Minibinder design against translation initiation factor IF-2

The target is translation initiation factor IF-2 from Chloroflexota, possibly a single domain of it.

Target sequence: MIDDVKQAARQLTEPEQEEVTLGRATVLQIFPHGRRERIAGVRVTSGLMRRNARMIVSRRGEELFEGAVSSMRHFDDNVREIATNYEGGIVLDGFHDYEEGDIITCYELRAVAAH

Starting binder sequence: SFRQPFLSEEDARELAEELLRKVREREGEVTAAAVEEIRARQRRMLSPESYRLFDRILEEVLAQ

Predicted starting complex, target first:
Amino acid sequence: MIDDVKQAARQLTEPEQEEVTLGRATVLQIFPHGRRERIAGVRVTSGLMRRNARMIVSRRGEELFEGAVSSMRHFDDNVREIATNYEGGIVLDGFHDYEEGDIITCYELRAVAAH
Amino acid sequence: SFRQPFLSEEDARELAEELLRKVREREGEVTAAAVEEIRARQRRMLSPESYRLFDRILEEVLAQ
Repeated sequence: MIDDVKQAARQLTEPEQEEVTLGRATVLQIFPHGRRERIAGVRVTSGLMRRNARMIVSRRGEELFEGAVSSMRHFDDNVREIATNYEGGIVLDGFHDYEEGDIITCYELRAVAAH
Repeated sequence: SFRQPFLSEEDARELAEELLRKVREREGEVTAAAVEEIRARQRRMLSPESYRLFDRILEEVLAQ
């Protein structure tokens, strides 16, 4: 009885959404972009990187940043996504301290309910 | 959002200077082989137009 109440309370507080990994890219080079901003020149190593998704920057297995994409480019063109084995430029909102070898993981939140 | 070139002239100069600085730190000097490696990478990542700008700026920086 007590255990049943605790389980119900946990279900009521669980998130409605879950993180779904869409892709991963490796930072190959950092490009200047004005005085304060930097563009991560990346190659997508798995899945796809999507402009309207969220990104996690990791270095040697440690998460450094999680946030939104400010812009995404293939050469000079703005794009909505970059697929595996393509290269592109990613600008994140609020993080510019990239290093070569950084891993950028792309994910989105999806509803747990049936959709 | 506005379309913008990937690389401005000012950004190309900063990039060239930074890449050459890293070569000097790593190898002690800037060799022809290191310069060609820089060129090859930029050629893969930049549009042809942006690469031509970068290459011109790189040559200017090397001549200093």

Every structure and binding outcome here is a computed prediction, and none comes from an experiment.

Step 1 applies Q4L/L15E to the starting binder. Its loop residue Gln4 grazes target Arg73 and Asp76, while Leu15, in helix 1, rests against target Phe31 and Pro32. The calculation strongly disfavors the pair, so the starting design remains the current lead. No reliable binding pose emerges. A carboxylate pressed against those nonpolar rings is a plausible cause, though Q4L may contribute.

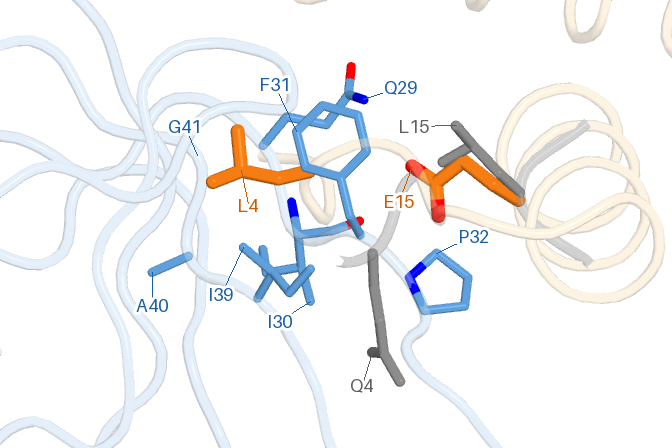
Q4L/L15E overlaid on the earlier pose near target Phe31 and Pro32, with old side chains gray, new ones orange and target residues blue. These views use one predicted model apiece and draw its polar contacts as dashes; only those that persist from model to model count as bonds in the text.

Step 2 makes Q42N/M45F in binder helix 2. Gln42 hydrogen-bonds to target Gln29, and Met45 lies on target Phe31 and Gly41. By the model, this variant is more likely to bind, and it becomes the current lead. Asn42 keeps the hydrogen bond, while Phe45 adds target Leu28, Val42 and Glu87 to the methionine's contacts. Binder Arg44 also gains a salt bridge to target Glu87. A broad ring probably covers the strand surface better where glycine leaves room, but neither mutation is tested alone.

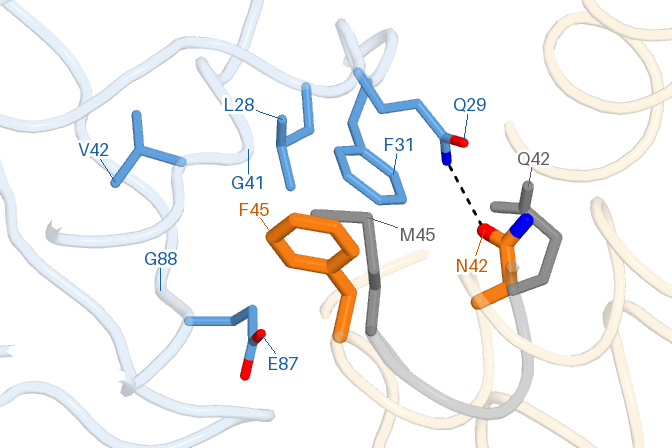
Q42N/M45F with target Leu28, Gln29, Phe31, Gly41, Val42 and Glu87.

Step 3, R3S/L46S, changes two binder loop residues. Arg3 forms a salt bridge with target Asp77, and Leu46 brushes target Phe31 and Phe75. The variant is much less likely to bind, by the model, and is dropped. Ser3 only skims target Phe75, Ser46 has no stable contact, and the binder shifts, losing links to target Gln29 and Glu100. Removing a charge pair and nonpolar bulk together may loosen its seating.

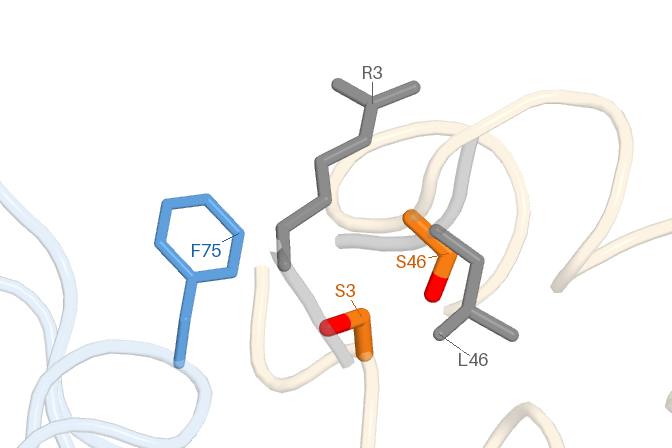
R3S/L46S near target Phe75, with the old binder overlaid on the new pose.

Step 4 tries F6L/L15V. Binder Phe6 sits against target Phe31 and Ile39, with a backbone hydrogen bond to target Asp76, and Leu15 covers target Phe31 and Pro32. The result is heavily disfavored by the calculation, and the current lead stays. Leu6 loses steady contact. In a shifted pose, Val15 touches target Ile30, Phe31, Pro32 and Arg38, but binder Asp11 loses its hold on target Pro32 and Gly34. New salt bridges elsewhere apparently cannot make up for the disturbed packing.

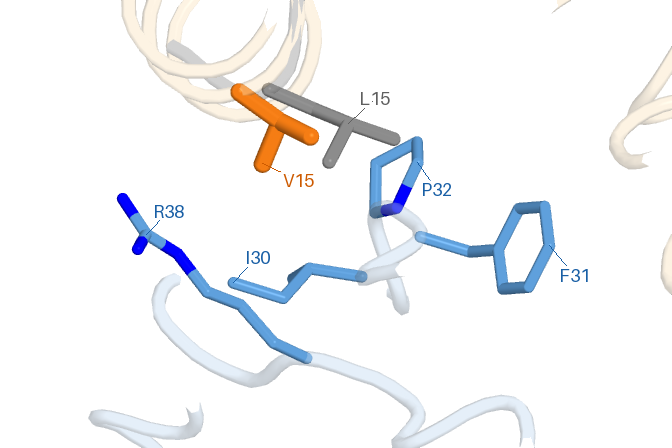
L15V with target Ile30, Phe31, Pro32 and Arg38, the old binder overlaid on the new pose.

Step 5 is D11T/F45L. In binder helix 1, Asp11 touches target Pro32 and hydrogen-bonds to the backbone of target Gly34, while Phe45 spans the patch around target Gly41. The model makes binding far less likely, and both mutations are discarded. Thr11 keeps the proline contact without the hydrogen bond. Leu45 picks up target Gln29 but gives up Leu28 and Val42. Either the missing bond or the smaller nonpolar face could be responsible.

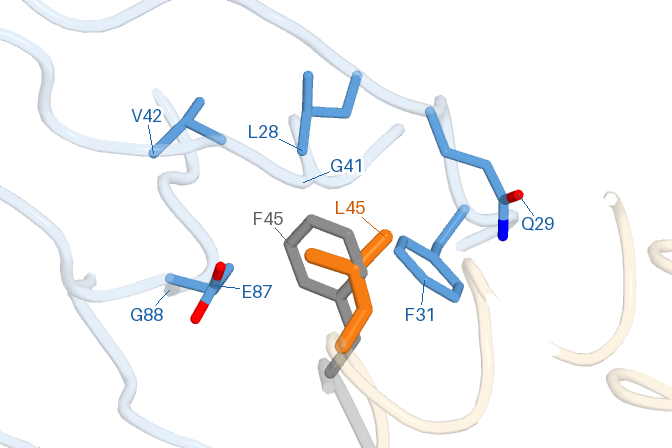
F45L with target Leu28, Gln29, Phe31, Gly41 and Val42.

Step 6 introduces A16V/E18D in binder helix 1, where neither Ala16 nor Glu18 has a lasting contact with the target. The calculation favors this variant, which takes over as the current lead. Val16 and Asp18 make no steady contact either, so contacts do not explain the gain. An indirect effect on how the helix sits is possible.

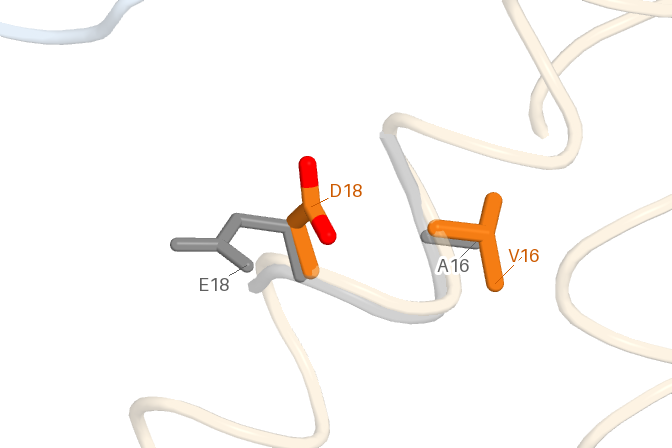
A16V/E18D, with no target residue near enough to draw.

Step 7 tests R44N/L46M. Binder Arg44 lies against target Glu87 and forms a salt bridge with it, and Leu46 lightly touches target Phe31 and Phe75. Binding becomes much less likely in the model, so the current lead is kept. Asn44 still meets the glutamate but has no charge to pair with it, and Met46 retains the light contacts. The lost salt bridge is the visible suspect, although methionine could also alter the binder's own packing.

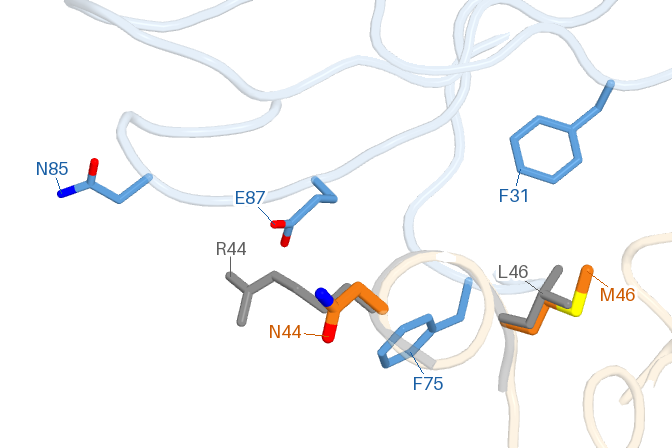
R44N/L46M with target Phe31, Phe75, Asn85 and Glu87.

Step 8 combines L15I/F45E. Binder Leu15 now contacts target Gln29, Phe31 and Pro32, and Phe45 contacts target Leu28, Phe31, Gly41, Val42 and Glu87. This pair is sharply disfavored by the calculation and set aside. The model cannot place the binder with confidence. Glu45 would put negative charge on a largely nonpolar patch beside target Glu87, and beta-branched Ile15 may fit less well than leucine.

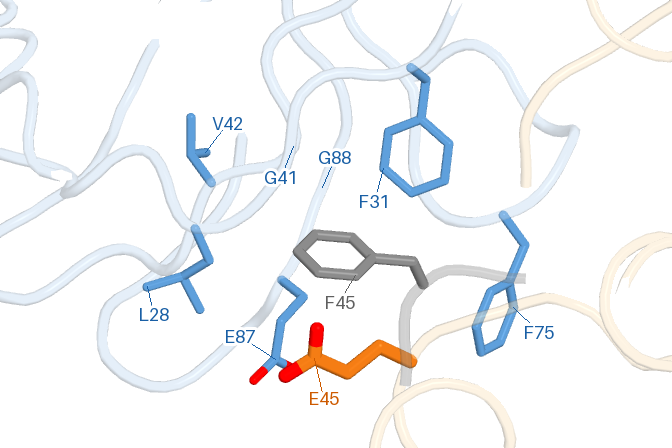
F45E overlaid on the earlier pose, with target Leu28, Phe31, Gly41, Val42 and Glu87.

Step 9 makes F6L/L19I. Binder Phe6 contacts target Phe31, Ile39 and Asp76, and Leu19, in helix 1, leans on target Gln29. By the model, the variant is less likely to bind, and it is not kept. Ile19 preserves its contact, but Leu6 merely grazes target Asp76. Leucine has now left the Phe31 and Ile39 patch twice, suggesting that the aromatic ring is needed to reach it.

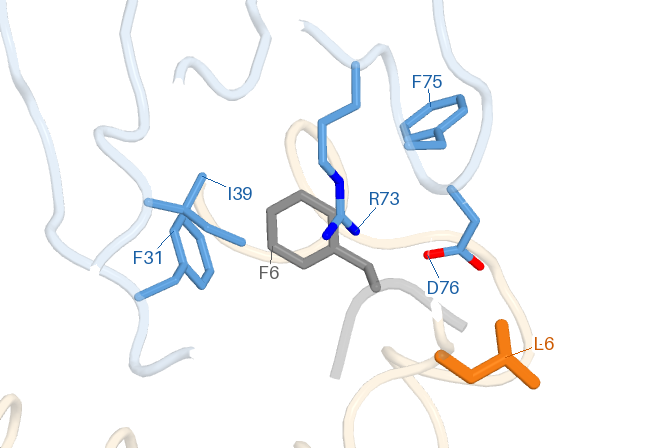
F6L with target Phe31, Ile39 and Asp76.

Step 10, E14S/L15K, changes neighbors in binder helix 1. Glu14 touches target Pro32 and pairs with target Arg38, and Leu15 rests on target Gln29, Phe31 and Pro32. The calculation disfavors it by a wide margin, leaving the current lead in place. No dependable pose is found. Serine cannot form the salt bridge, and lysine brings charge to a nonpolar contact, so both may hurt.

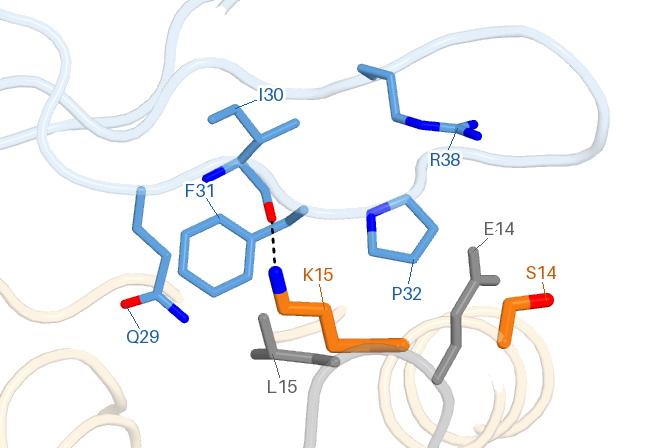
E14S/L15K with target Phe31, Pro32 and Arg38.

Step 11 applies L7A/N42Q. Binder loop residue Leu7 skims target Phe31 and Pro32, and Asn42 hydrogen-bonds to target Gln29. The modelled chance of binding falls steeply, and the variant is dropped. Gln42 keeps the hydrogen bond, while Ala7 just reaches target His33. The pose moves, with binder Phe2 settling on target Phe31 as Phe6 loses its contacts. Leu7 may help position its loop, though the longer Gln42 could also matter.

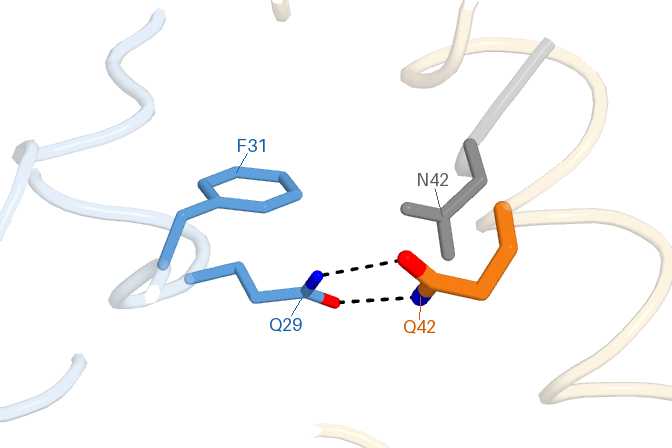
N42Q with target Gln29 and Phe31.

Step 12 is L15A/N42R. Both binder residues meet target Gln29, Asn42 through a hydrogen bond, and Leu15 also covers target Phe31 and Pro32. The model rates the pair far less likely to bind, so the current lead stands. The binder has no trustworthy placement. Alanine probably leaves a gap over the rings, and arginine may be too long for the space beside the glutamine.

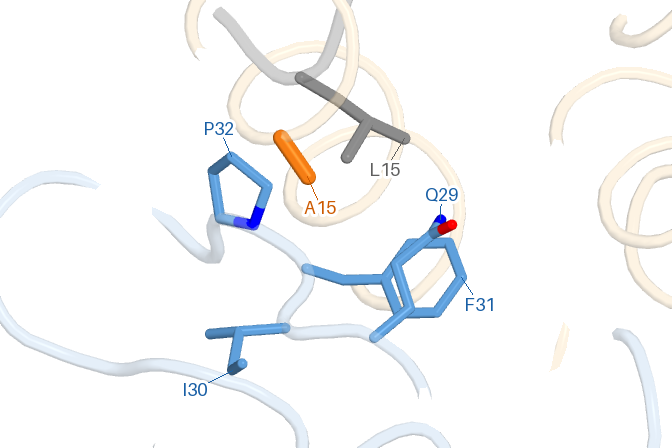
L15A overlaid on the earlier pose, with target Gln29, Phe31 and Pro32.

Step 13 tries L7E/D11L. Binder Leu7 brushes target Phe31 and Pro32, while Asp11 touches target Pro32 and His33 and bonds to the Gly34 backbone. The calculation disfavors the change, which is not carried forward. Glu7 makes no stable contact, and Leu11 only grazes the proline. Binder Phe6 loses target Ile39 and Asp76, and Glu14 loses its salt bridge. Leucine's side chain cannot accept a hydrogen bond, which may help unsettle this edge of the interface.

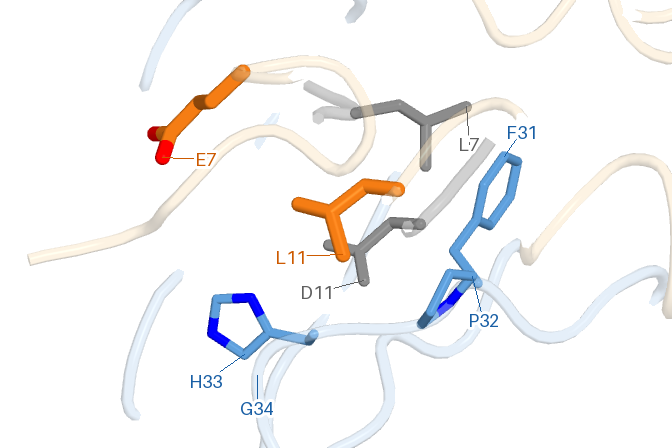
L7E/D11L with target Phe31, Pro32, His33 and Gly34.

Step 14 introduces N42H/S47W. Binder Asn42 hydrogen-bonds to target Gln29, and loop residue Ser47 lies against target Phe75 and hydrogen-bonds to target Asp76. Binding is far less likely, by the model, and the current lead is unchanged. No convincing pose results. Tryptophan probably crowds a site suited to a small hydroxyl, though the histidine may share the blame.

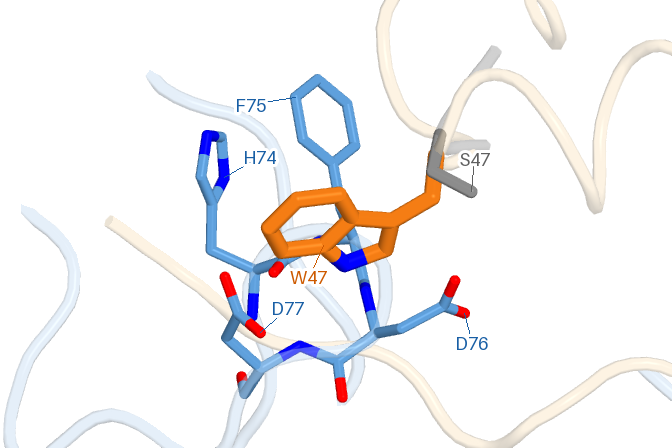
S47W overlaid on the earlier pose, with target His74, Phe75, Asp76 and Asp77.

Step 15 tests D11E/R44Y. Binder Asp11 engages target Pro32, His33 and Gly34, and Arg44 pairs with target Glu87. This variant is disfavored by the calculation and left behind. Glu11 retains the proline contact and backbone hydrogen bond but loses target His33. Tyr44 touches the glutamate without a salt bridge. A new bridge from binder Arg41 to target Glu100 seems not to offset these losses.

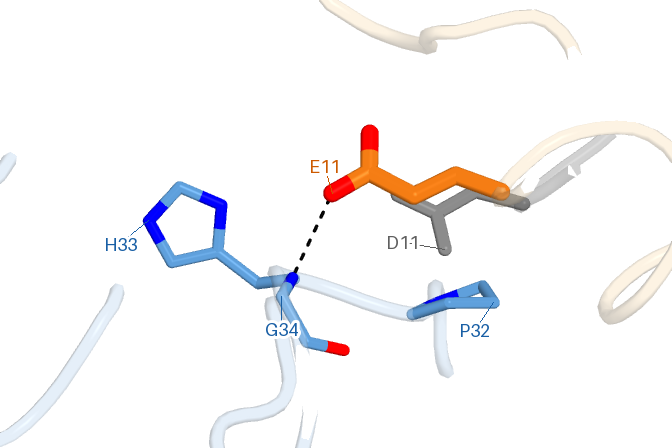
D11E with target Pro32, His33 and Gly34.

Step 16 makes L19V/L46M. Binder Leu19 rests on target Gln29, and Leu46 skims target Phe31 and Phe75. The model finds the variant much less likely to bind, and the current lead holds. Val19 scarcely reaches the glutamine, and Met46 has no lasting contact. The binder shifts, pulling Phe6 off target Phe31 and Ile39. Both leucines may support the pose more than their modest contacts suggest.

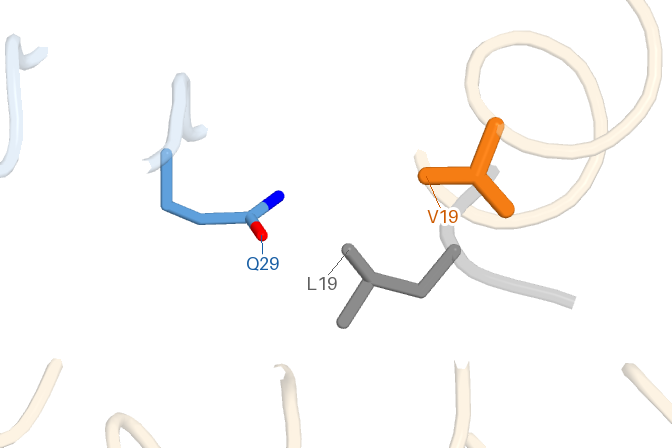
L19V with target Gln29.

The best design overall comes from step 6 and carries A16V/E18D/Q42N/M45F. By the model, it is far more likely to bind than the starting design, and its predicted interface is confident.

Final binder sequence: SFRQPFLSEEDARELVEDLLRKVREREGEVTAAAVEEIRARNRRFLSPESYRLFDRILEEVLAQ

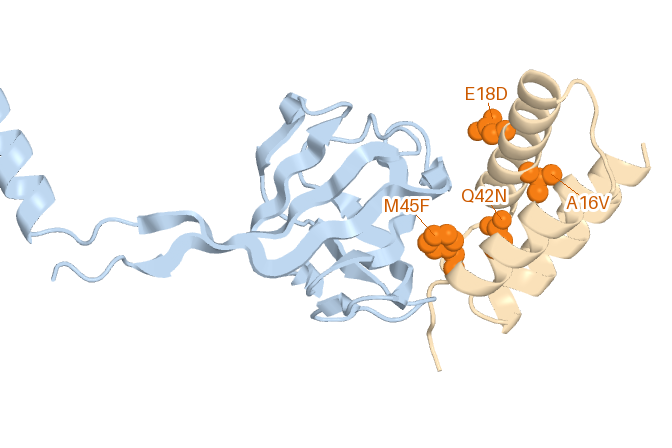
The whole final complex, with the target pale blue, the binder pale orange and side chains that differ from the start as orange spheres.

The predictions favor a binder that surrounds target Phe31 with well-fitted nonpolar side chains: phenylalanine at binder position 6 reaching target Ile39, leucine at 15 against target Pro32, and phenylalanine at 45 over target Gly41. Around these, they favor binder Asp11 at the target Gly34 backbone, Asn42 and Leu19 at target Gln29, and a small Ser47 at target Asp76. Salt bridges complete the rim, joining binder Glu14, Lys22 and Arg44 to target Arg38, Glu100 and Glu87, respectively.

The calculations disfavor variants with charged, smaller or beta-branched residues at binder position 15, leucine at 6, leucine or glutamate at 45, an uncharged residue at 44, or bulk at 47. Replacing the lightly contacting binder Leu7 or Leu46 also goes with poorer predictions. Because every step changes two residues, these preferences are inferences, best supported where several variants agree.